# Interface edits in an antibody Fv against a zinc finger protein

The surface that the antibody Fv covered on its target, a zinc finger protein, consisted mostly of loops. It ran from the N-terminus, across a proline-rich stretch and an arginine-bearing loop, to a helix near the C-terminus. All structures and binding effects described here were computed, and none was measured.

Target sequence: MSGIVVVYELDRPAAAHTSPPGPSGAERLPRRVHAVPTAPGRPDAAGPRTLCGKDTFAMEPARWTPSEHAGAPWYPAEYASVVCPECDAVMEV

Starting Fv: VH: QVQLQESGPGLVKPSETLSLTCTVSGFSVSRSDWHWVRQAPGKGLEWLGVIYSNGTTWYNTPFTSRLTISVDTSKNQFSLKLSSVTAADTAVYYCARNHRFALDHWGQGTLVTVSS VL: EIVLTQSPDFQSVTPKEKVTITCRASQSVFKVLHWYQQKPDQSPKLLIKHNKILQSGIPSRFSGSGSGTDFTLTINSLEAEDAATYYCQQFNGSTLTFGQGTKLEIK

Computed backbone of the complex, before any changes:
């Protein structure tokens, strides 16, 4: 799956300035998983638009890469329930 | 419902700047991304560039030093400027709307001739 | 840059025949490949988006198939009005390319 990276819409925006997280360290979780063509000349960076047409500016790049998991879905399995259906339709062969 | 219309001078002298405007009707220019495409007589389609709704631009490599694409939201228009033109820039110029990486609406095209 | 190579460049065809036009990408574009029809002195018209999504008002005799690097536009039972030049196109968000075009003429 070269030429594609995974990005997340998170369940809350990043704080502009904050105290450190509380003791539990609440982590922002993906509310939607998208596929994005890579930026030209930057094979590990997200381009400006997801396959479904959304702006990637405020999205979090995934540390999971499709090319490193051949034979698996283009997304991490733990996030299957929040995969963008439009991106999935384009990625499906 | 969505309509695009190119306008501008049909004749431009060599070394001058070609300037075109695309007027968008039935849709807000601020709600989509917009392309310029051209076609030299008898030739195929050549992409020039895109402007995203956030103002970011990407230009086809041969044009990066000569091309500027911009948006005027108050007039619901976007524009093309191509500097230092030559006869090789003679073409029909089209504006088009981006939808999911395709060009789903096109203007009717305007011929620009570069000639002394 | 992703290069799209169409085949054939030109084809003379008989009405009611099945016509296929191919588009090969120099690297995978997944299903993000689109087809356009351009008649003389007209703007291009989007026929098929994302390889298989037929646009409103386009006859069902047009269909797309393939994925990755190899794509085919099929016209089942060609009609005289289908004489035109056809282009494939990809856009990866920063660079857009067209195939060189395939001209269909009616015998």
């Amino acid at each position: 799956m070269s030429g594609i990276v995974v990005v997340y819409e998170l369940d809350r925006p990043a704080a502009a300035h904050t105290s450190p997280p509380g003791p539990s360290g609440a982590e922002r979780l993906p509310r939607r998983v998208h596929a994005v063509p890579t930026a030209p000349g930057r094979p590990d960076a997200a381009g400006p638009r997801t396959l479904c047409g959304k702006d990637t500016f405020a999205m979090e790049p995934a540390r999971w890469t499709p090319s490193e998991h051949a034979g698996a879905p283009w997304y991490p399995a733990e996030y299957a329930s929040v995969v963008c259906p439009e991106c999935d339709a384009v990625m499906e062969v | 419902q969505v309509q695009l219309q190119e306008s501008g001078p049909g004749l431009v002298k060599p070394s001058e700047t070609l300037s075109l405007t695309c007027t968008v009707s039935g849709f807000s220019v601020s709600r989509s991304d917009w392309h310029w495409v051209r076609q030299a007589p008898g030739k195929g389609l050549e992409w020039l560039g895109v402007i995203y709704s956030n103002g970011t631009t990407w230009y086809n490599t041969p044009f990066t030093s000569r091309l500027t694409i911009s948006v005027d939201t108050s007039k619901n228009q976007f524009s093309l400027k191509l500097s230092s033109v030559t006869a090789a820039d003679t073409a029909v110029y089209y504006c088009a709307r981006n939808h999911r990486f395709a060009l789903d609406h096109w203007g009717q095209g305007t011929l620009v001739t570069v000639s002394s | 840059e992703i290069v799209l190579t169409q085949s054939p460049d030109f084809q003379s065809v008989t009405p009611k025949e099945k016509v296929t036009i191919t588009c090969r990408a120099s690297q995978s574009v997944f299903k993000v490949l689109h087809w356009y029809q351009q008649k003389p002195d007209q703007s291009p018209k989007l026929l098929i988006k994302h390889n298989k999504i037929l646009q409103s008002g386009i006859p069902s005799r047009f269909s797309g198939s393939g994925s990755g690097t190899d794509f085919t536009l099929t016209i089942n039972s060609l009609e005289a009005e289908d004489a035109a030049t056809y282009y494939c196109q990809q856009f990866n968000g920063s660079t857009l390319t067209f195939g060189q075009g395939t001209k269909l003429e009616i015998k």

Binder residues are marked HC (heavy chain) or LC (light chain), and unmarked residues belong to the target. Numbering is sequential along each chain and follows no antibody scheme. Each mutant was built on, and compared with, the best design so far, called the current lead.

## The HC loops facing target R49

Carrying D to S at HC position 33, the modelled complex appeared far less stable than that of the starting design. HC D33, in CDR-H1, had formed a salt bridge with target R49. Serine is shorter and uncharged, and the mutant could not be placed reliably on the target. Loss of the charge pair was the likely cause.

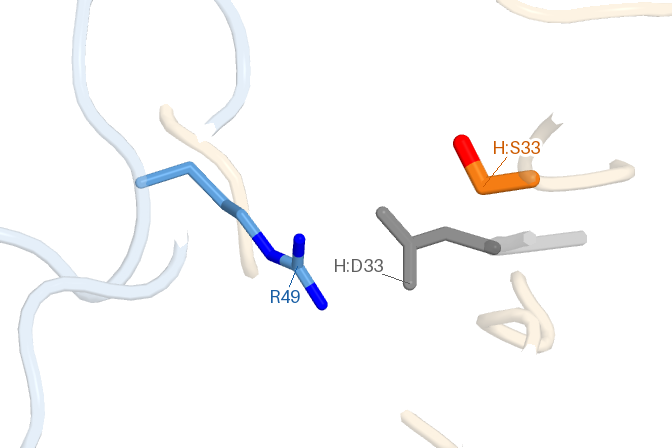
D to S at HC position 33 is shown beside target R49, with the old side chain in gray, the new one in orange and the target in blue. Dashes in these pictures mark polar contacts in a single prediction; the text counts only contacts that most of the models share.

The next edit, D to N at HC position 33, was predicted to hurt binding severely. Asparagine has nearly the size and shape of aspartate and can still form hydrogen bonds, yet no dependable binding geometry emerged. This close comparison suggested that R49 needed a negatively charged partner, and that polarity alone was not enough.

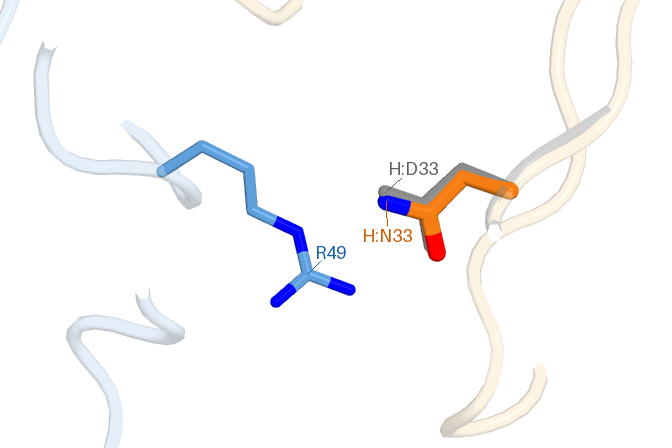
D to N at HC position 33 is shown with target R49, the mutant laid onto the earlier design's pose.

The mutant with F to E at HC position 101 was expected to be far less able to bind the target. HC F101, in CDR-H3, had rested against P37, R49, T50 and L51, whereas the mutant's position on the target was uncertain. Glutamate might seem a natural partner for R49, but it probably could not replace a broad aromatic face, and burying a carboxylate near proline and leucine is costly.

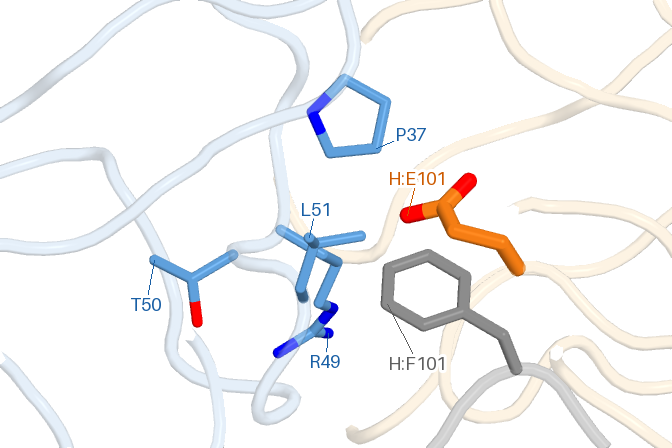
F to E at HC position 101 is shown among target P37, R49, T50 and L51.

## The LC loops near target P40 and L51

T to V at LC position 95 was roughly binding-neutral in the prediction. This CDR-L3 edit exchanged a hydroxyl for a methyl group while keeping the branched shape. Neither residue made lasting contact with the target, which plausibly explained the indifference, and the edit was not kept.

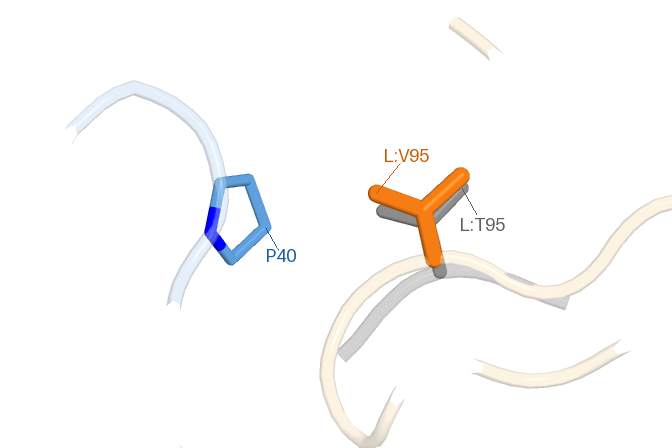
T to V at LC position 95 is shown with target P40.

With V to I at LC position 32, the predicted affinity stayed about level with that of the current lead. LC V32, in CDR-L1, had only grazed L51 and V90, while the longer isoleucine settled against P37 and L51. The closer packing brought no evident benefit, and the starting design remained the current lead.

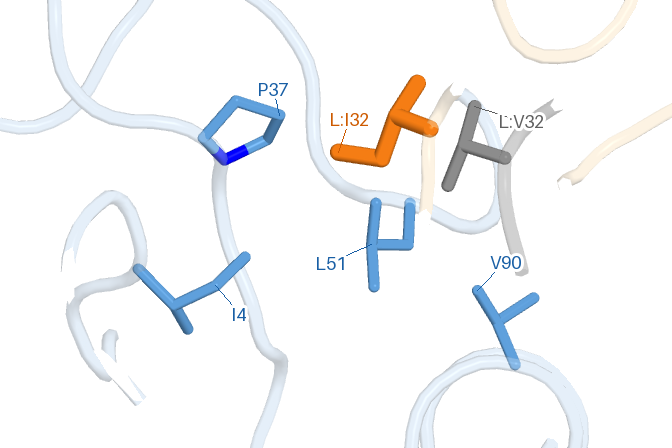
V to I at LC position 32 is shown with target I4, P37, L51 and V90.

## CDR-H1 and CDR-H3 along target R49 to C52

Introducing D to Q at HC position 33 was predicted to weaken binding greatly. The salt bridge to R49 was no longer possible, and the mutant had no well-defined bound arrangement. Glutamine reaches farther than asparagine but is equally neutral, so added length apparently did not make up for the missing charge.

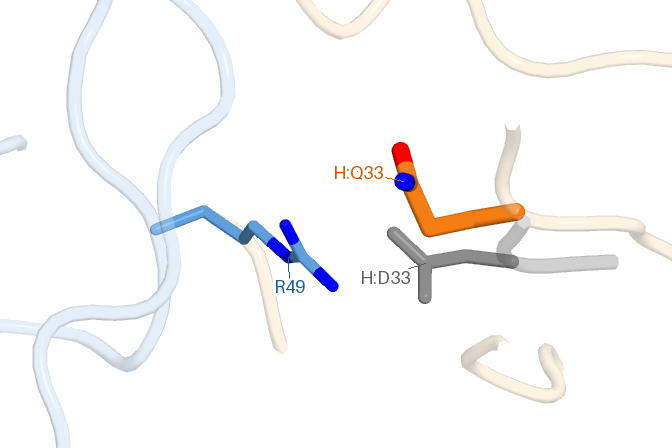
D to Q at HC position 33 is shown beside target R49.

With R to Q at HC position 100, the modelled complex appeared more stable than that of the current lead. HC R100, in CDR-H3, had lain against C52, hydrogen-bonded to its backbone and formed a salt bridge with E86 in the target's helix. Glutamine preserved the interactions with C52 and met E86 through a hydrogen bond instead.

A neutral amide may have satisfied the same partners at a lower cost in shedding water and ordering a long side chain. Unlike the pairing with R49, this salt bridge seemed dispensable. The mutant became the current lead.

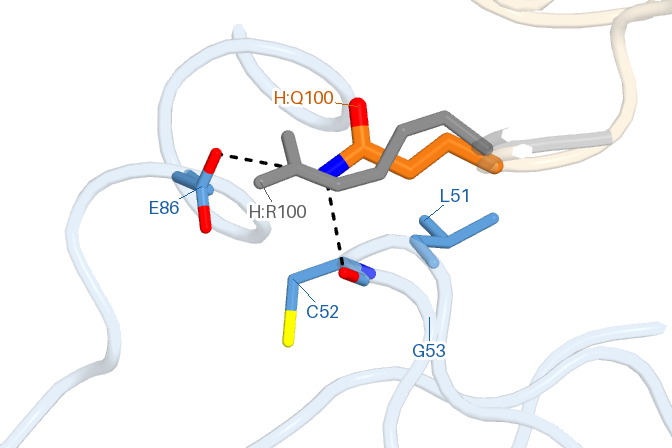
R to Q at HC position 100 is shown with target L51, C52, G53 and E86.

On that background, F to Y at HC position 101 was predicted to hurt binding. Tyrosine stayed against P37 and R49 and added a hydrogen bond to the R49 backbone, but gave up the packing with T50 and L51. Elsewhere, P40 lost contact with HC W58 and LC S94 and met LC N92 instead, while LC K31 gained a hydrogen bond to the M91 backbone. Accommodating the hydroxyl appeared to cost more in packing than the new bonds returned, and phenylalanine was retained.

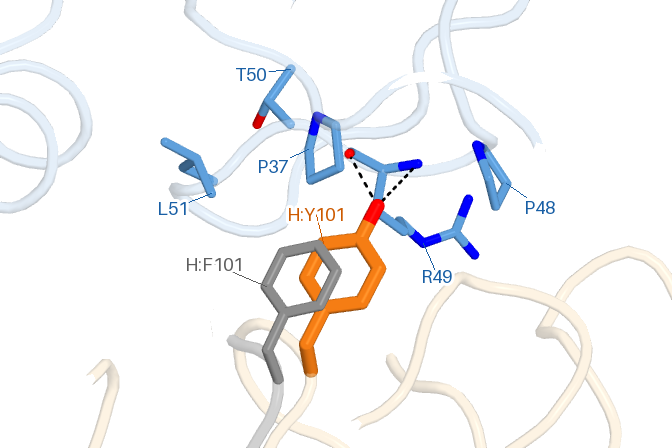
F to Y at HC position 101 is shown with target P37, P48, R49, T50 and L51.

D to Y at HC position 33 was a large computed loss for binding. An aromatic ring can stack against arginine, but no trustworthy model of the complex resulted when tyrosine replaced the salt-bridge partner of R49. Small, medium and bulky neutral residues had all fared alike here, which pointed to charge more than size.

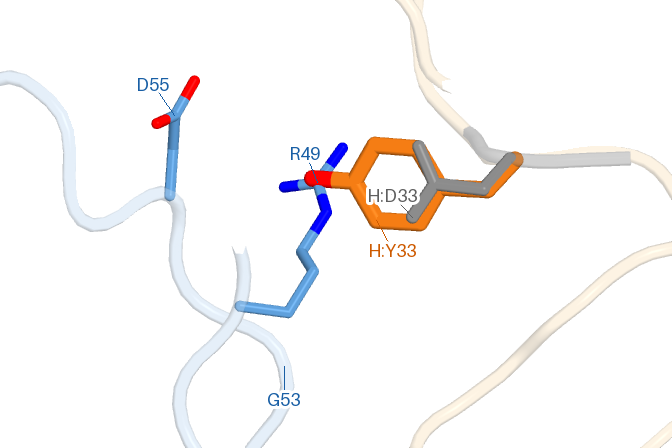
D to Y at HC position 33 is shown with target R49, G53 and D55, the mutant laid onto the earlier design's pose.

## CDR-L3 between the target's N-terminus and P40

The mutant with N to V at LC position 92 was predicted to be far better able to bind the target. LC N92 had brushed P37 and T38, and valine made similarly light contact with I4 and P37. Nearby, LC V32 now packed against L51 and V90. LC K31 gained a backbone-to-backbone hydrogen bond with V90 and lost its bond to the E92 backbone.

The valine's own contacts did not explain so large an effect. A compact nonpolar residue may have suited these hydrophobic surroundings better than an amide, letting CDR-L1 sit more closely. The edit joined HC Q100 in the current lead.

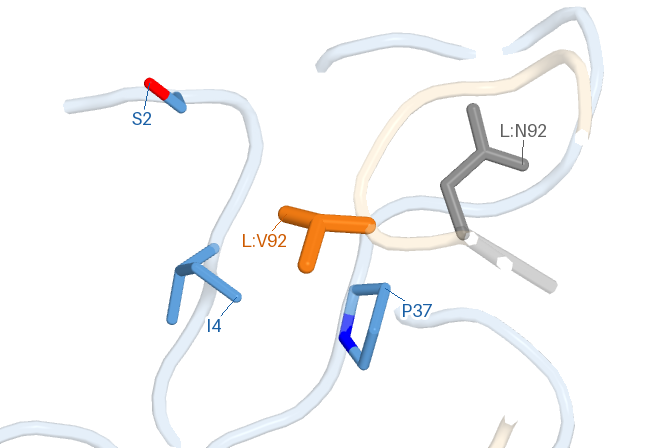
N to V at LC position 92 is shown with target S2, I4 and P37.

After S to G at LC position 94, the predicted affinity rose above that of the current lead. Serine had leaned on P40, whereas glycine formed a main-chain hydrogen bond with the backbone of T38. LC G93 made a similar bond with G3, LC Q27 bonded to the M1 backbone, and HC W58 reached T38. LC K31, meanwhile, lost its packing and salt bridge with E92.

Glycine lacks a side chain and tolerates unusual backbone angles, which probably let the loop approach the target's main chain. This edit was also carried forward.

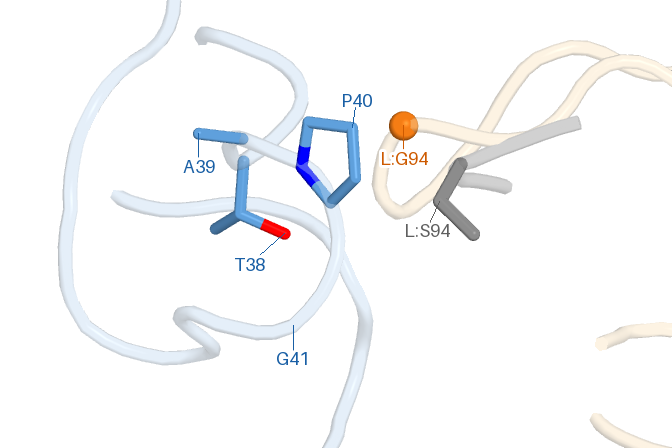
S to G at LC position 94 is shown with target T38, A39, P40 and G41.

When G to K at LC position 94 was introduced, modelled binding weakened. Lysine found no stable partner on the target, and the backbone bond to T38 disappeared. HC W58 drew away from T38 and A39, and HC Y52 from R49, although LC K31 regained its packing with E92. As with serine, a side chain here seemed to hinder the close backbone approach, so glycine stayed.

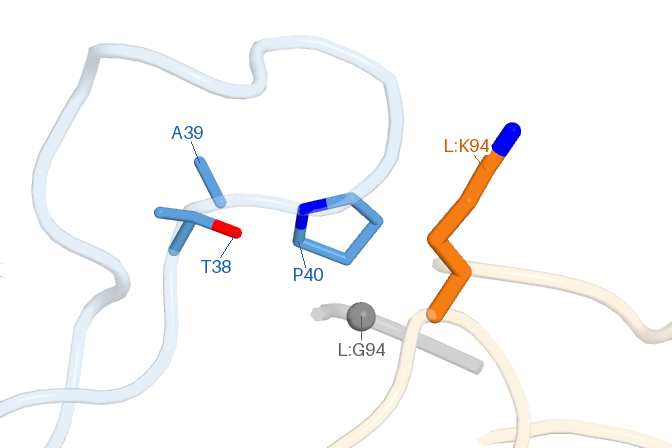
G to K at LC position 94 is shown with target T38, A39 and P40.

Carrying V to H at LC position 92, the computed complex appeared far less stable than that of the current lead. In the lead, LC V92 sat against I4. Histidine kept that contact, added packing with G3 and hydrogen-bonded to the G3 backbone. However, LC Q27 lost its bond to M1, LC F30 left S2 and HC W58 left T38, while LC K31 picked up contact with E92.

The larger, more polar ring probably made its own contacts at the expense of the surrounding fit. Valine was retained.

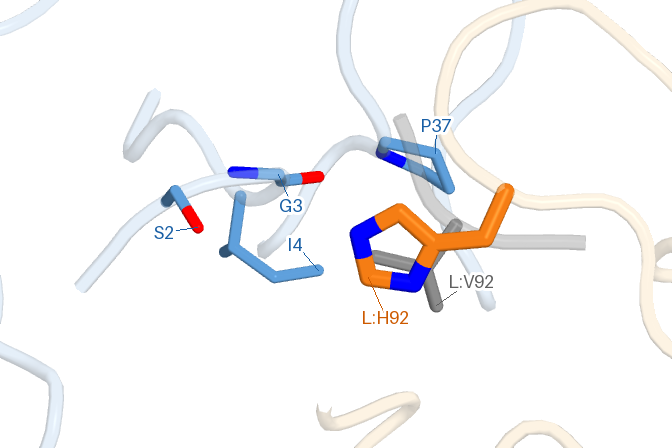
V to H at LC position 92 is shown with target S2, G3, I4 and P37.

## The HC aromatic residues around target P48 and R49

In CDR-H2, Y to P at HC position 52 was predicted to impair binding. HC Y52 had covered P48 and R49, but proline reached only P48. HC W58 also lost T38, and the backbone bonds from LC G93 to G3 and from LC G94 to T38 disappeared. Removing the aromatic ring and constraining the backbone may have shifted the Fv enough to disturb the other chain. The edit was not kept.

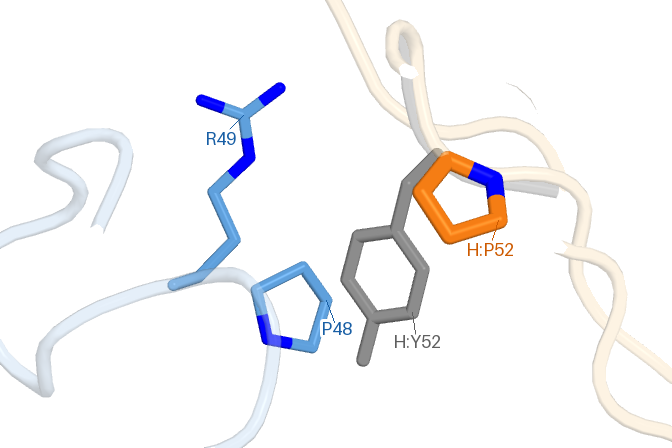
Y to P at HC position 52 is shown with target P48 and R49.

F to Y at HC position 101, now made alongside LC V92 and LC G94, was expected to leave the Fv about as able to bind as the current lead. Tyrosine again lay against P37 and R49, bonded to the R49 backbone and lost T50, but this time it held on to L51. That retained packing, with no losses at P40, may explain why an edit disfavored earlier was tolerated here. It offered no advantage, and phenylalanine remained.

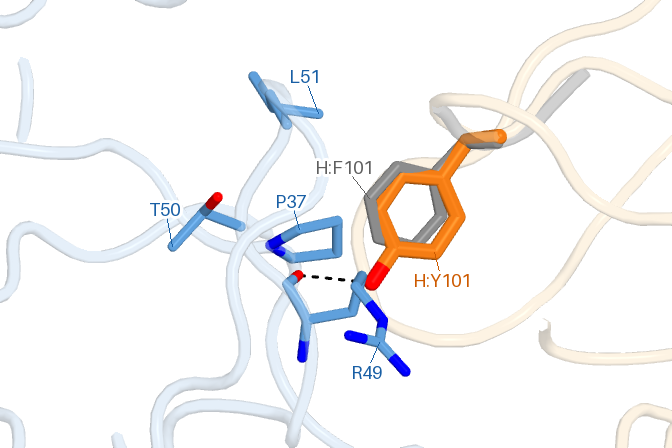
F to Y at HC position 101 is shown with target P37, R49, T50 and L51.

## The interface as a whole

The best design combined R to Q at HC position 100, N to V at LC position 92 and S to G at LC position 94. It was predicted to bind far better than the starting Fv, and its interface was modelled with confidence.

Final Fv: VH: QVQLQESGPGLVKPSETLSLTCTVSGFSVSRSDWHWVRQAPGKGLEWLGVIYSNGTTWYNTPFTSRLTISVDTSKNQFSLKLSSVTAADTAVYYCARNHQFALDHWGQGTLVTVSS VL: EIVLTQSPDFQSVTPKEKVTITCRASQSVFKVLHWYQQKPDQSPKLLIKHNKILQSGIPSRFSGSGSGTDFTLTINSLEAEDAATYYCQQFVGGTLTFGQGTKLEIK

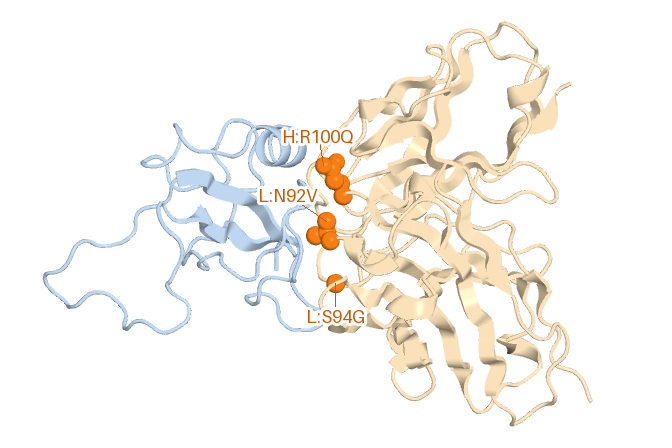
The whole final complex is shown with the target in pale blue, the binder in pale orange and the side chains that differ from the start as orange spheres.

On the HC side, the predictions favored surrounding target R49 with a negative charge from HC D33, a hydrogen bond from HC S53 and aromatic packing from HC Y52 and HC F101. A neutral amide at HC position 100 was preferred to arginine for engaging C52 and E86. HC W58, which was never edited, covered T38 to P40 along with G47 and P48.

On the LC side, they favored a compact hydrophobic residue at position 92 beside I4, and glycine at position 94 for backbone pairing with T38. LC F30 lay against the N-terminal segment and M91, while LC K31, LC V32 and LC H50 gathered around V90.

The predictions argued against neutral residues at HC position 33, proline at HC position 52, a carboxylate at HC position 101, polar or bulky residues at LC position 92 and a side chain at LC position 94. Tyrosine at HC position 101 was at best equal to phenylalanine. Across this surface, an added hydrogen bond was favored only when the surrounding packing was largely preserved.